# Reshaping a minibinder's interface with a DUF4258 protein

The starting design was a 71-residue helical minibinder that rested two of its helices against the strands of its target, a DUF4258 domain-containing protein from Methylocystis.

Target sequence: MSAAPEPQFATETVWIREYAATYLPRETGFTYTPEMLRRENVSVVDLRNVFRLGTVTYANKLDGPGALWIIEGSDGDGGSICAQLWVISETLEVTVRRVKRVKTLEEPGNAA

Starting design: MTVEEFFEKKLEEAAKEKSNLAIADVLWDYSDEVQEFSKEEKERGKEILEEKLSNYSPEKRDFFIRNALLQ

Modelled complex:
């Protein structure tokens, strides 16, 4: 049941996962602002996990080079981390422009 | 700050720059602010947002909404 439409942005999801698996181990190639991560209490390790295991939920082309992607992945603690990425795929450039934690709703498990 | 004040002050300024990224950035900030709004303010904000974005193409509206995590 779950909505299982064709996977949206599957190419982008595969791209970022392969980027994280192949490129990042050789060099730390993505760009971010440390203050932005501290403000949102997100670490570089969190971001690498989101790249490796997350899903691109939206992608659109910018007016300039590259595209703007939204990726979402688990924070390992019951919530999600969403990041806005500027991606220039032909040069393997990834910039984390913004990040936030999306709180898991209070478990609907018992809230009625 | 009220939802109306947010839209009139921040979104109007970004729209004057005529930059899709500036608008998306303001809306990203709004998505953080909306967490503290009342249910009525959240619904009012959705109405204002739809009206403010009505002059943009459907693709640009989708870009703004989805890049700001507003749905």
């Amino acid at each position: 049941m779950s909505a299982a439409p064709e996977p949206q942005f599957a190419t982008e999801t595969v791209w970022i996962r392969e980027y994280a698996a192949t490129y990042l181990p050789r060099e730390t190639g993505f760009t971010y602002t440390p203050e932005m991560l501290r403000r949102e209490n997100v670490s570089v390790v969190d971001l690498r996990n989101v790249f490796r295991l997350g899903t691109v939920t939206y992608a659109n082309k910018l007016d300039g080079p590259g595209a703007l992607w939204i990726i979402e992945g688990s924070d390992g603690d019951g919530g999600s981390i969403c990041a806005q990425l500027w991606v220039i795929s032909e040069t393997l450039e990834v910039t984390v422009r913004r990040v936030k934690r999306v709180k898991t709703l209070e478990e609907p498990g018992n809230a009625a | 700050m009220t939802v109306e004040e947010f839209f009139e002050k921040k979104l109007e300024e970004a729209a004057k720059e005529k930059s899709n990224l500036a608008i998306a950035d303001v809306l990203w900030d709004y998505s953080d602010e909306v967490q503290e709004f009342s249910k009525e303010e959240k619904e009012r904000g959705k109405e204002i947002l739809e009206e403010k974005l009505s002059n943009y193409s459907p693709e640009k509206r989708d870009f703004f909404i989805r890049n700001a995590l507003l749905q």

All structures and effects on binding described here came from a structure prediction model and should be read as plausible estimates, since nothing was measured.

On binder helix 2, D25, D29 and D32 formed salt bridges with a basic stretch of the target made up of R97, R98 and K100. Binder W28 lay among them, while binder L21 touched target L62. On helix 4, binder F63 and R66 met the region around target Y58.

Each mutant was built from the best design so far, called the current lead, and compared with it. Replacements always refer to binder residues.

## The charged face of helix 2 and its neighbors

The first mutant combined D25->G and D29->G. D25 had paired with target R97 and R98, and D29 with R98. Predicted affinity fell, and the model could not place the binder reliably. Glycine offers no charge to an arginine and tends to destabilize helices, so either effect may have contributed.

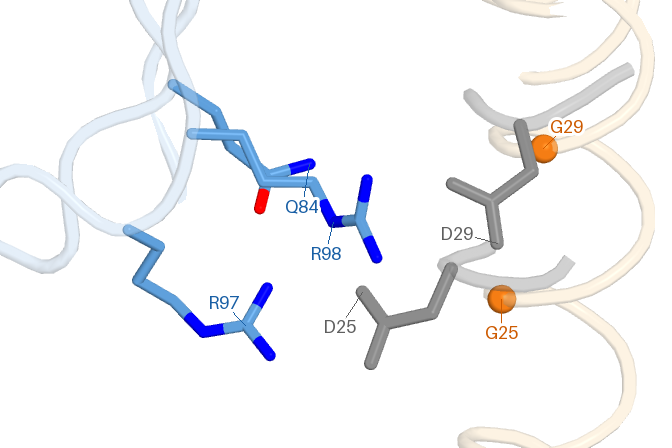
D25->G and D29->G laid onto the earlier pose near target Q84, R97 and R98, with old side chains gray, new ones orange and target residues blue. Throughout, dashed lines are the polar contacts of just the one model drawn; the description keeps to bonds found in a majority of the models.

Next came D29->N, D32->N and R66->K. The aspartates had bridged to target R98 and K100, while R66 lay against target Y58 and hydrogen-bonded to the backbone of T57. The result was a predicted loss, with no dependable binding geometry. Asparagine keeps roughly the shape of aspartate without its charge, which may have mattered, though the lysine could share the blame.

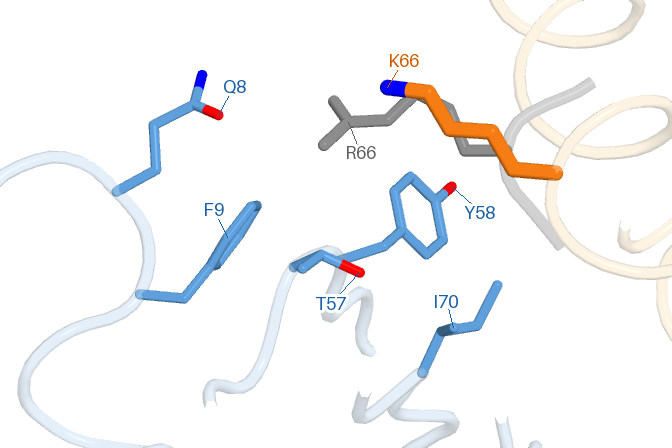
R66->K near target T57, Y58 and I70.

Another mutant carried D29->G, S31->N, F63->I and L69->F. D29 had paired with target R98, S31 had hydrogen-bonded to K100, and F63 had covered Y58, N60 and L68. L69 had no consistent partner. The set was predicted to be deleterious and left the placement uncertain. With both contacting helices altered, no single cause could be identified.

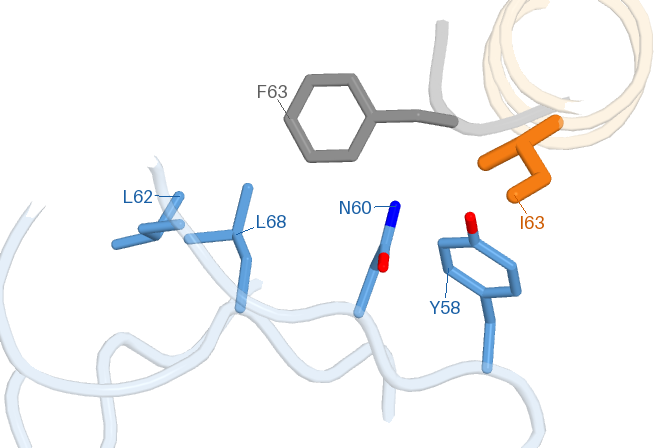
F63->I laid onto the earlier pose beside target Y58, N60, L62 and L68.

N20->H, D25->V, W28->L and R66->E were tested together. N20 had only grazed target D63, whereas D25 held R97 and R98, W28 spanned Q84 and R98 through K100, and R66 met T57 and Y58. This combination was expected to reduce affinity, and no trustworthy complex emerged. Losing a broad ring and a salt-bridging acid at once was a plausible cause, alongside the charge reversal on helix 4.

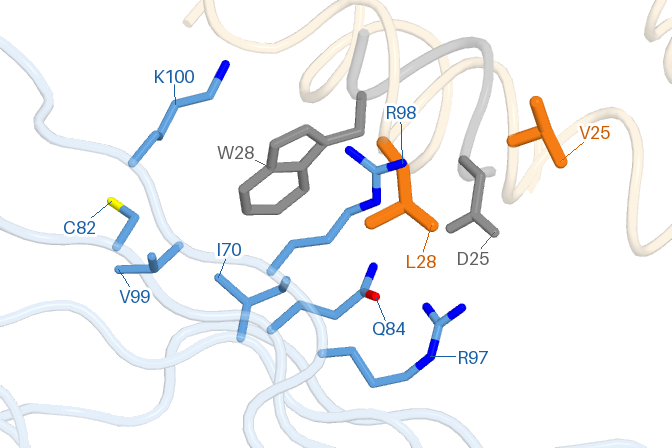
W28->L and D25->V laid onto the earlier pose near target Q84, R97, R98, V99 and K100.

D32->F was made alone. The aspartate had formed a salt bridge with target K100 but also sat near the like-charged target E40. Predicted affinity dropped, and the binder's position was unresolved. The attraction to the lysine was probably worth more than relief from the repulsion, or the ring may have been too bulky for this polar spot.

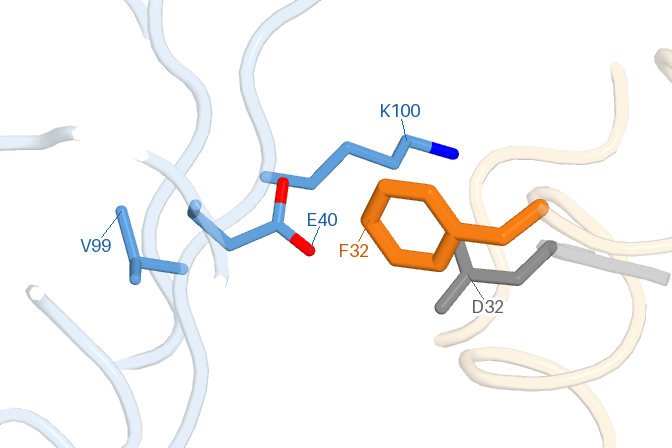
D32->F near target E40, V99 and K100.

## The patch around target L62 and L68

F63->W enlarged the ring that had rested on target Y58, N60 and L68. It brought a predicted loss and no well-defined docking. Because nothing else changed, aromatic character alone was evidently insufficient, and the larger indole may have fitted poorly.

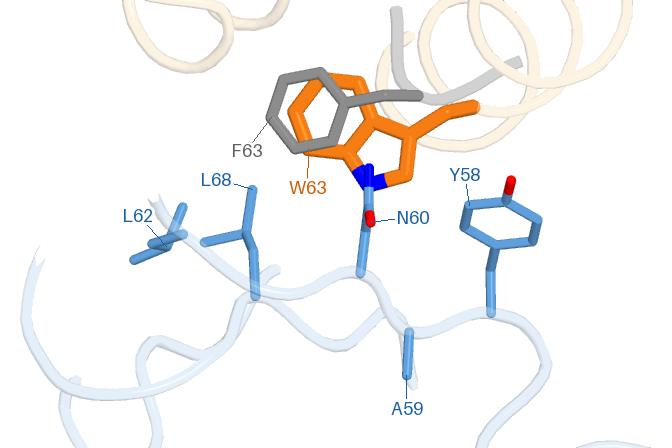
F63->W among target Y58, A59, N60, L62 and L68.

The next mutant joined L21->F, V26->A and D62->N. L21 had touched target L62, V26 had no regular contact, and binder D62 had brushed target Y58. Predicted affinity rose, and this became the current lead.

F21 kept target L62 and also reached L68, W86 and R97, while A26 and N62 stayed peripheral. Binder W28 gained target A83, and binder F63 gained target I70. Binder D32 no longer crowded target E40, although binder R66 lost its bond to the target T57 backbone. Broader nonpolar contact was a likely benefit, but no replacement was tested separately.

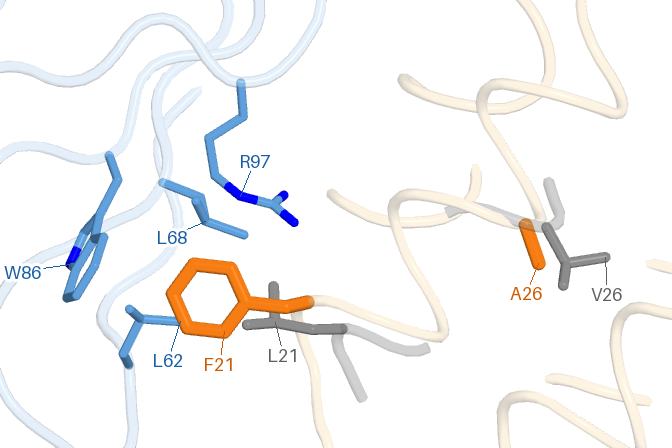
L21->F and V26->A, shown with target L62, L68, W86 and R97.

On this lead, K42->P, E59->P and F63->K were introduced. K42, on helix 3, had no lasting contact, E59 had skimmed target N60, and F63 now covered target Y58, A59, N60, L68 and I70. A large predicted loss followed, without a credible pose. Prolines can disrupt helices, and lysine would bring a charge onto a largely nonpolar patch.

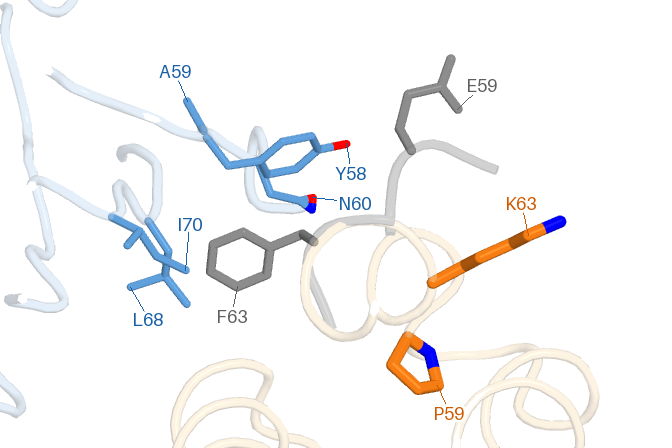
F63->K and E59->P laid onto the earlier pose near target Y58, A59, N60, L68 and I70.

F63->K was also paired with D29->E, changing that same ring and the acid bridged to target R98. Predicted affinity fell steeply, and the model settled on no reliable arrangement. Since glutamate preserves the charge and no prolines were added, suspicion fell on the lysine, though the longer acid was not cleared.

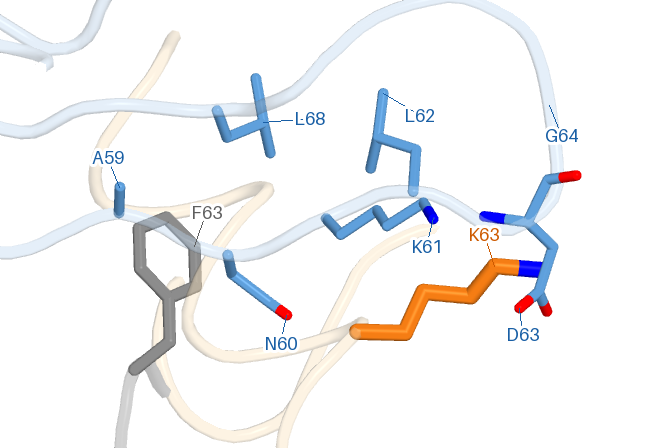
F63->K laid onto the earlier pose near target A59, N60, L62, D63 and L68.

## The borders near target K100, N60 and Q84

D32->N, Q35->M and K60->V came next. D32 had paired with target K100, while Q35 and K60 had only lightly touched target K100 and N60, respectively. The mutant was predicted to be strongly deleterious, with its placement in doubt. Removal of the salt bridge was a reasonable suspect, consistent with the earlier replacements of D32.

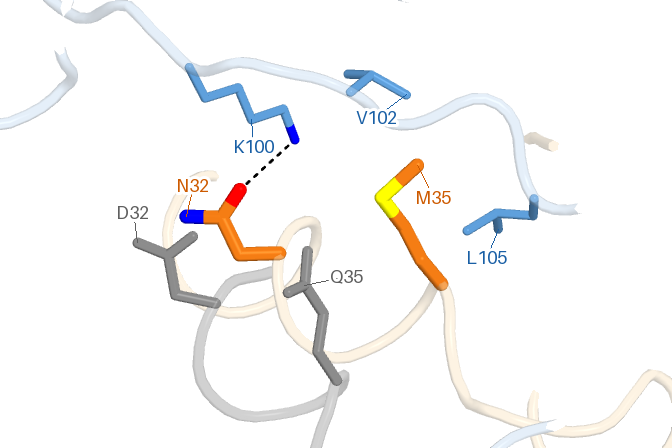
D32->N and Q35->M near target K100, V102 and L105.

E59->I and F63->M altered a marginal neighbor of target N60 and the ring spanning target Y58 to I70. They were expected to reduce affinity sharply, and no convincing complex formed in the model. Methionine is hydrophobic but flexible, and may have been a poor substitute for a flat ring. The isoleucine's share remained unknown.

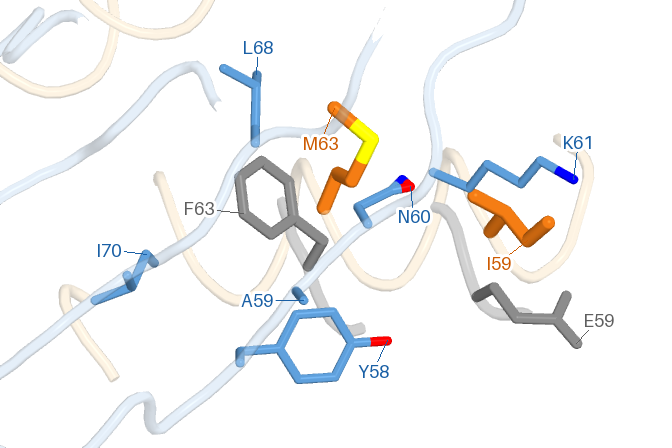
F63->M and E59->I laid onto the earlier pose near target Y58, N60, L68 and I70.

A further mutant held F21->Y, D32->N, N67->Q and L70->F. F21 had lain against target L62, L68, W86 and R97, and D32 had bridged to K100. N67 had hydrogen-bonded to target Q84, and binder L70 had touched target I70 and K100. The predicted loss was large, and the pose was too uncertain to interpret. The missing charge at binder position 32 might again have contributed, but every replacement disturbed an existing contact.

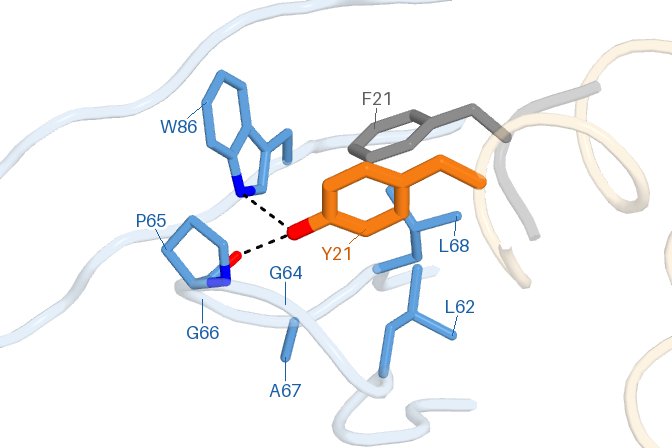
F21->Y near target L62, P65, L68 and W86.

## Helix 4 and position 21 along the target's strands

F21->L was combined with N67->I. This restored the original residue in place of the ring touching target L62, L68, W86 and R97, and removed the amide bonded to target Q84. The pair produced a large predicted gain and became the current lead.

I67 settled against target I70, and L21 retained target L68, W86 and R97. Binder N20 and K60 now met target L62, with N20 also bonding to its backbone, while binder L70 lost touch with target K100. Exchanging a polar contact for a hydrophobic one at position 67 was an attractive explanation, though the two replacements were not separated.

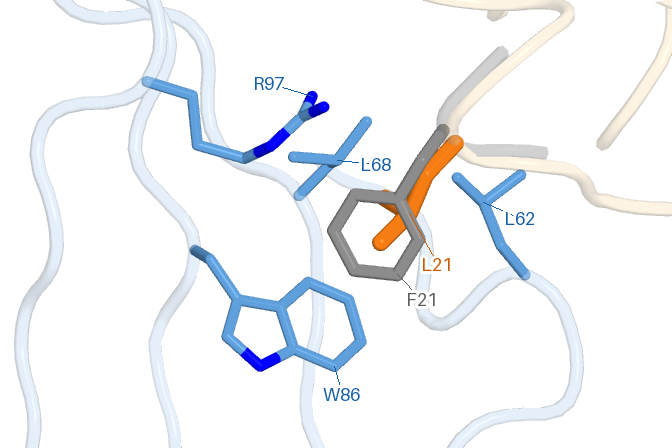
F21->L beside target L62, L68, W86 and R97.

F63->L then changed only the ring, which by now touched target Y58, A59, N60, L62, L68 and I70. It was predicted to be deleterious. Leucine kept target N60, L62 and L68 but no longer reached Y58, A59 or I70. Binder L21 also lost target L68, and binder L70 lost target I70. The phenyl ring therefore seemed both to cover the patch and to help seat its neighbors.

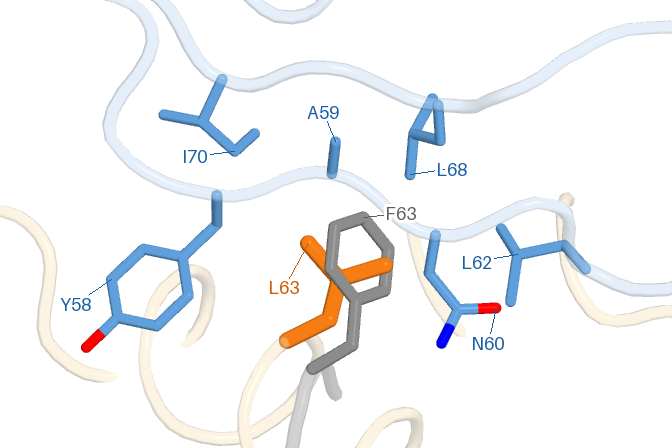
F63->L among target Y58, A59, N60, L62, L68 and I70.

R66->Y was another single replacement, of an arginine that in this lead leaned on target Y58 and hydrogen-bonded to it. It was expected to enhance affinity and was carried forward. Tyrosine stayed against target Y58, added I70 and hydrogen-bonded to T57. Its ring probably extended the nonpolar contact while preserving a polar link.

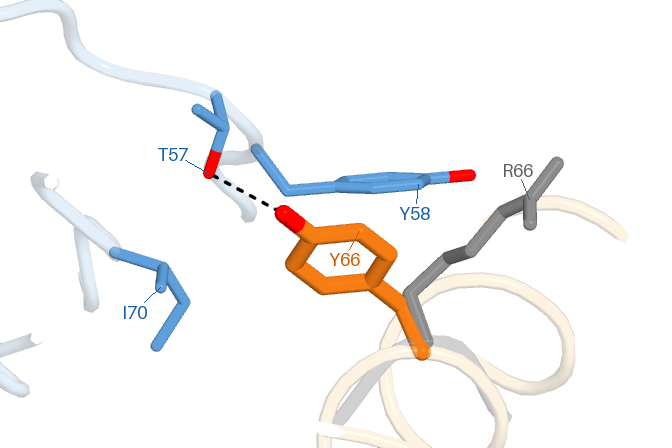
R66->Y beside target T57, Y58 and I70.

E12->D, L21->F, F37->Y and E59->D followed together. E12 on helix 1 and F37 in a loop had no persistent target partners. L21 had touched target L68, W86 and R97, and E59 had grazed target N60. Predicted affinity rose, making this the current lead.

F21 kept the leucine's partners and bonded through its backbone to target R97, and the backbone of D59 bonded to target N60. D12 and Y37 still made no regular contact. The added bonds may have helped, but gains had now been predicted with both directions of the leucine and phenylalanine exchange, so neither residue was shown to be superior.

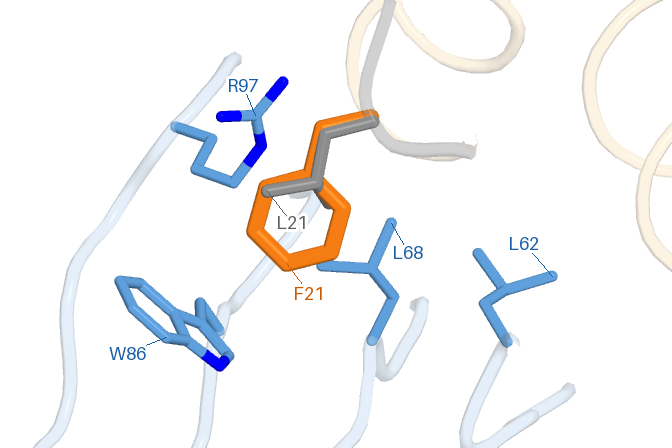
L21->F beside target L62, L68, W86 and R97.

F21->I and D29->Q changed the ring contacting target L68, W86 and R97 and the acid paired with target R98. The outcome was a predicted loss. I21 kept target L68 and W86 but lost R97, and Q29 found no stable partner. Binder N20 shifted its hydrogen bond from the target L62 backbone to target D63. Binder K60 lost a salt bridge with D63, and binder D25 lost its backbone bond to target R98. A looser hold on the arginines was a likely cause, to which either replacement could have contributed.

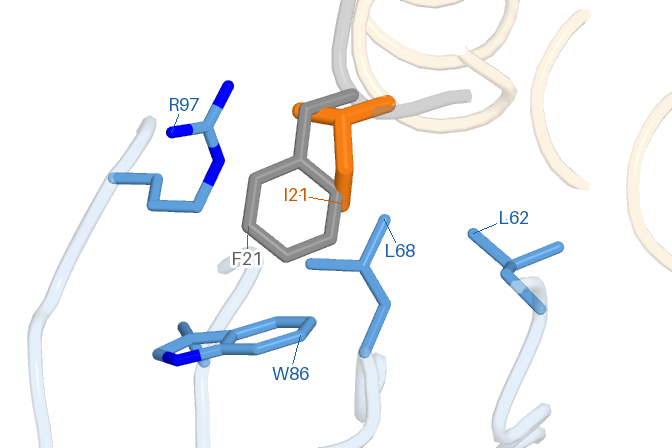
F21->I beside target L62, L68, W86 and R97.

## The assembled interface

The best design overall carried E12->D, L21->F, V26->A, F37->Y, E59->D, D62->N, R66->Y and N67->I. Its predicted affinity was far above that of the start, and its interface was modelled with confidence.

Final design: MTVEEFFEKKLDEAAKEKSNFAIADALWDYSDEVQEYSKEEKERGKEILEEKLSNYSPDKRNFFIYIALLQ

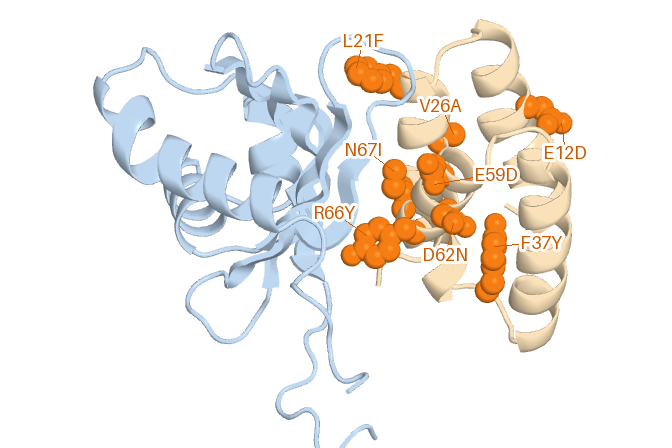
The final complex, with the target pale blue, the binder pale orange and side chains that differ from the start as orange spheres.

The predictions favored an acidic face on binder helix 2, with D25, D29 and D32 meeting target R97, R98 and K100. Binder W28 lay across the neighboring strands, and binder S31 bonded to target K100. Every mutant that removed one of these acids had lower predicted affinity, although only position 32 was tested alone. Binder position 21 accommodated phenylalanine or leucine against target L68, W86 and R97.

On helix 4, the predictions favored a hydrophobic cluster around target Y58, L68 and I70. It called for phenylalanine at binder position 63, where both tryptophan and leucine were predicted to be deleterious on their own. Tyrosine suited position 66, and isoleucine at 67 accompanied the large predicted gain. The changes to avoid, by these predictions, were neutralizing the acids and resizing or charging position 63, with more tentative evidence against shrinking W28 or putting glycine or proline into the helices.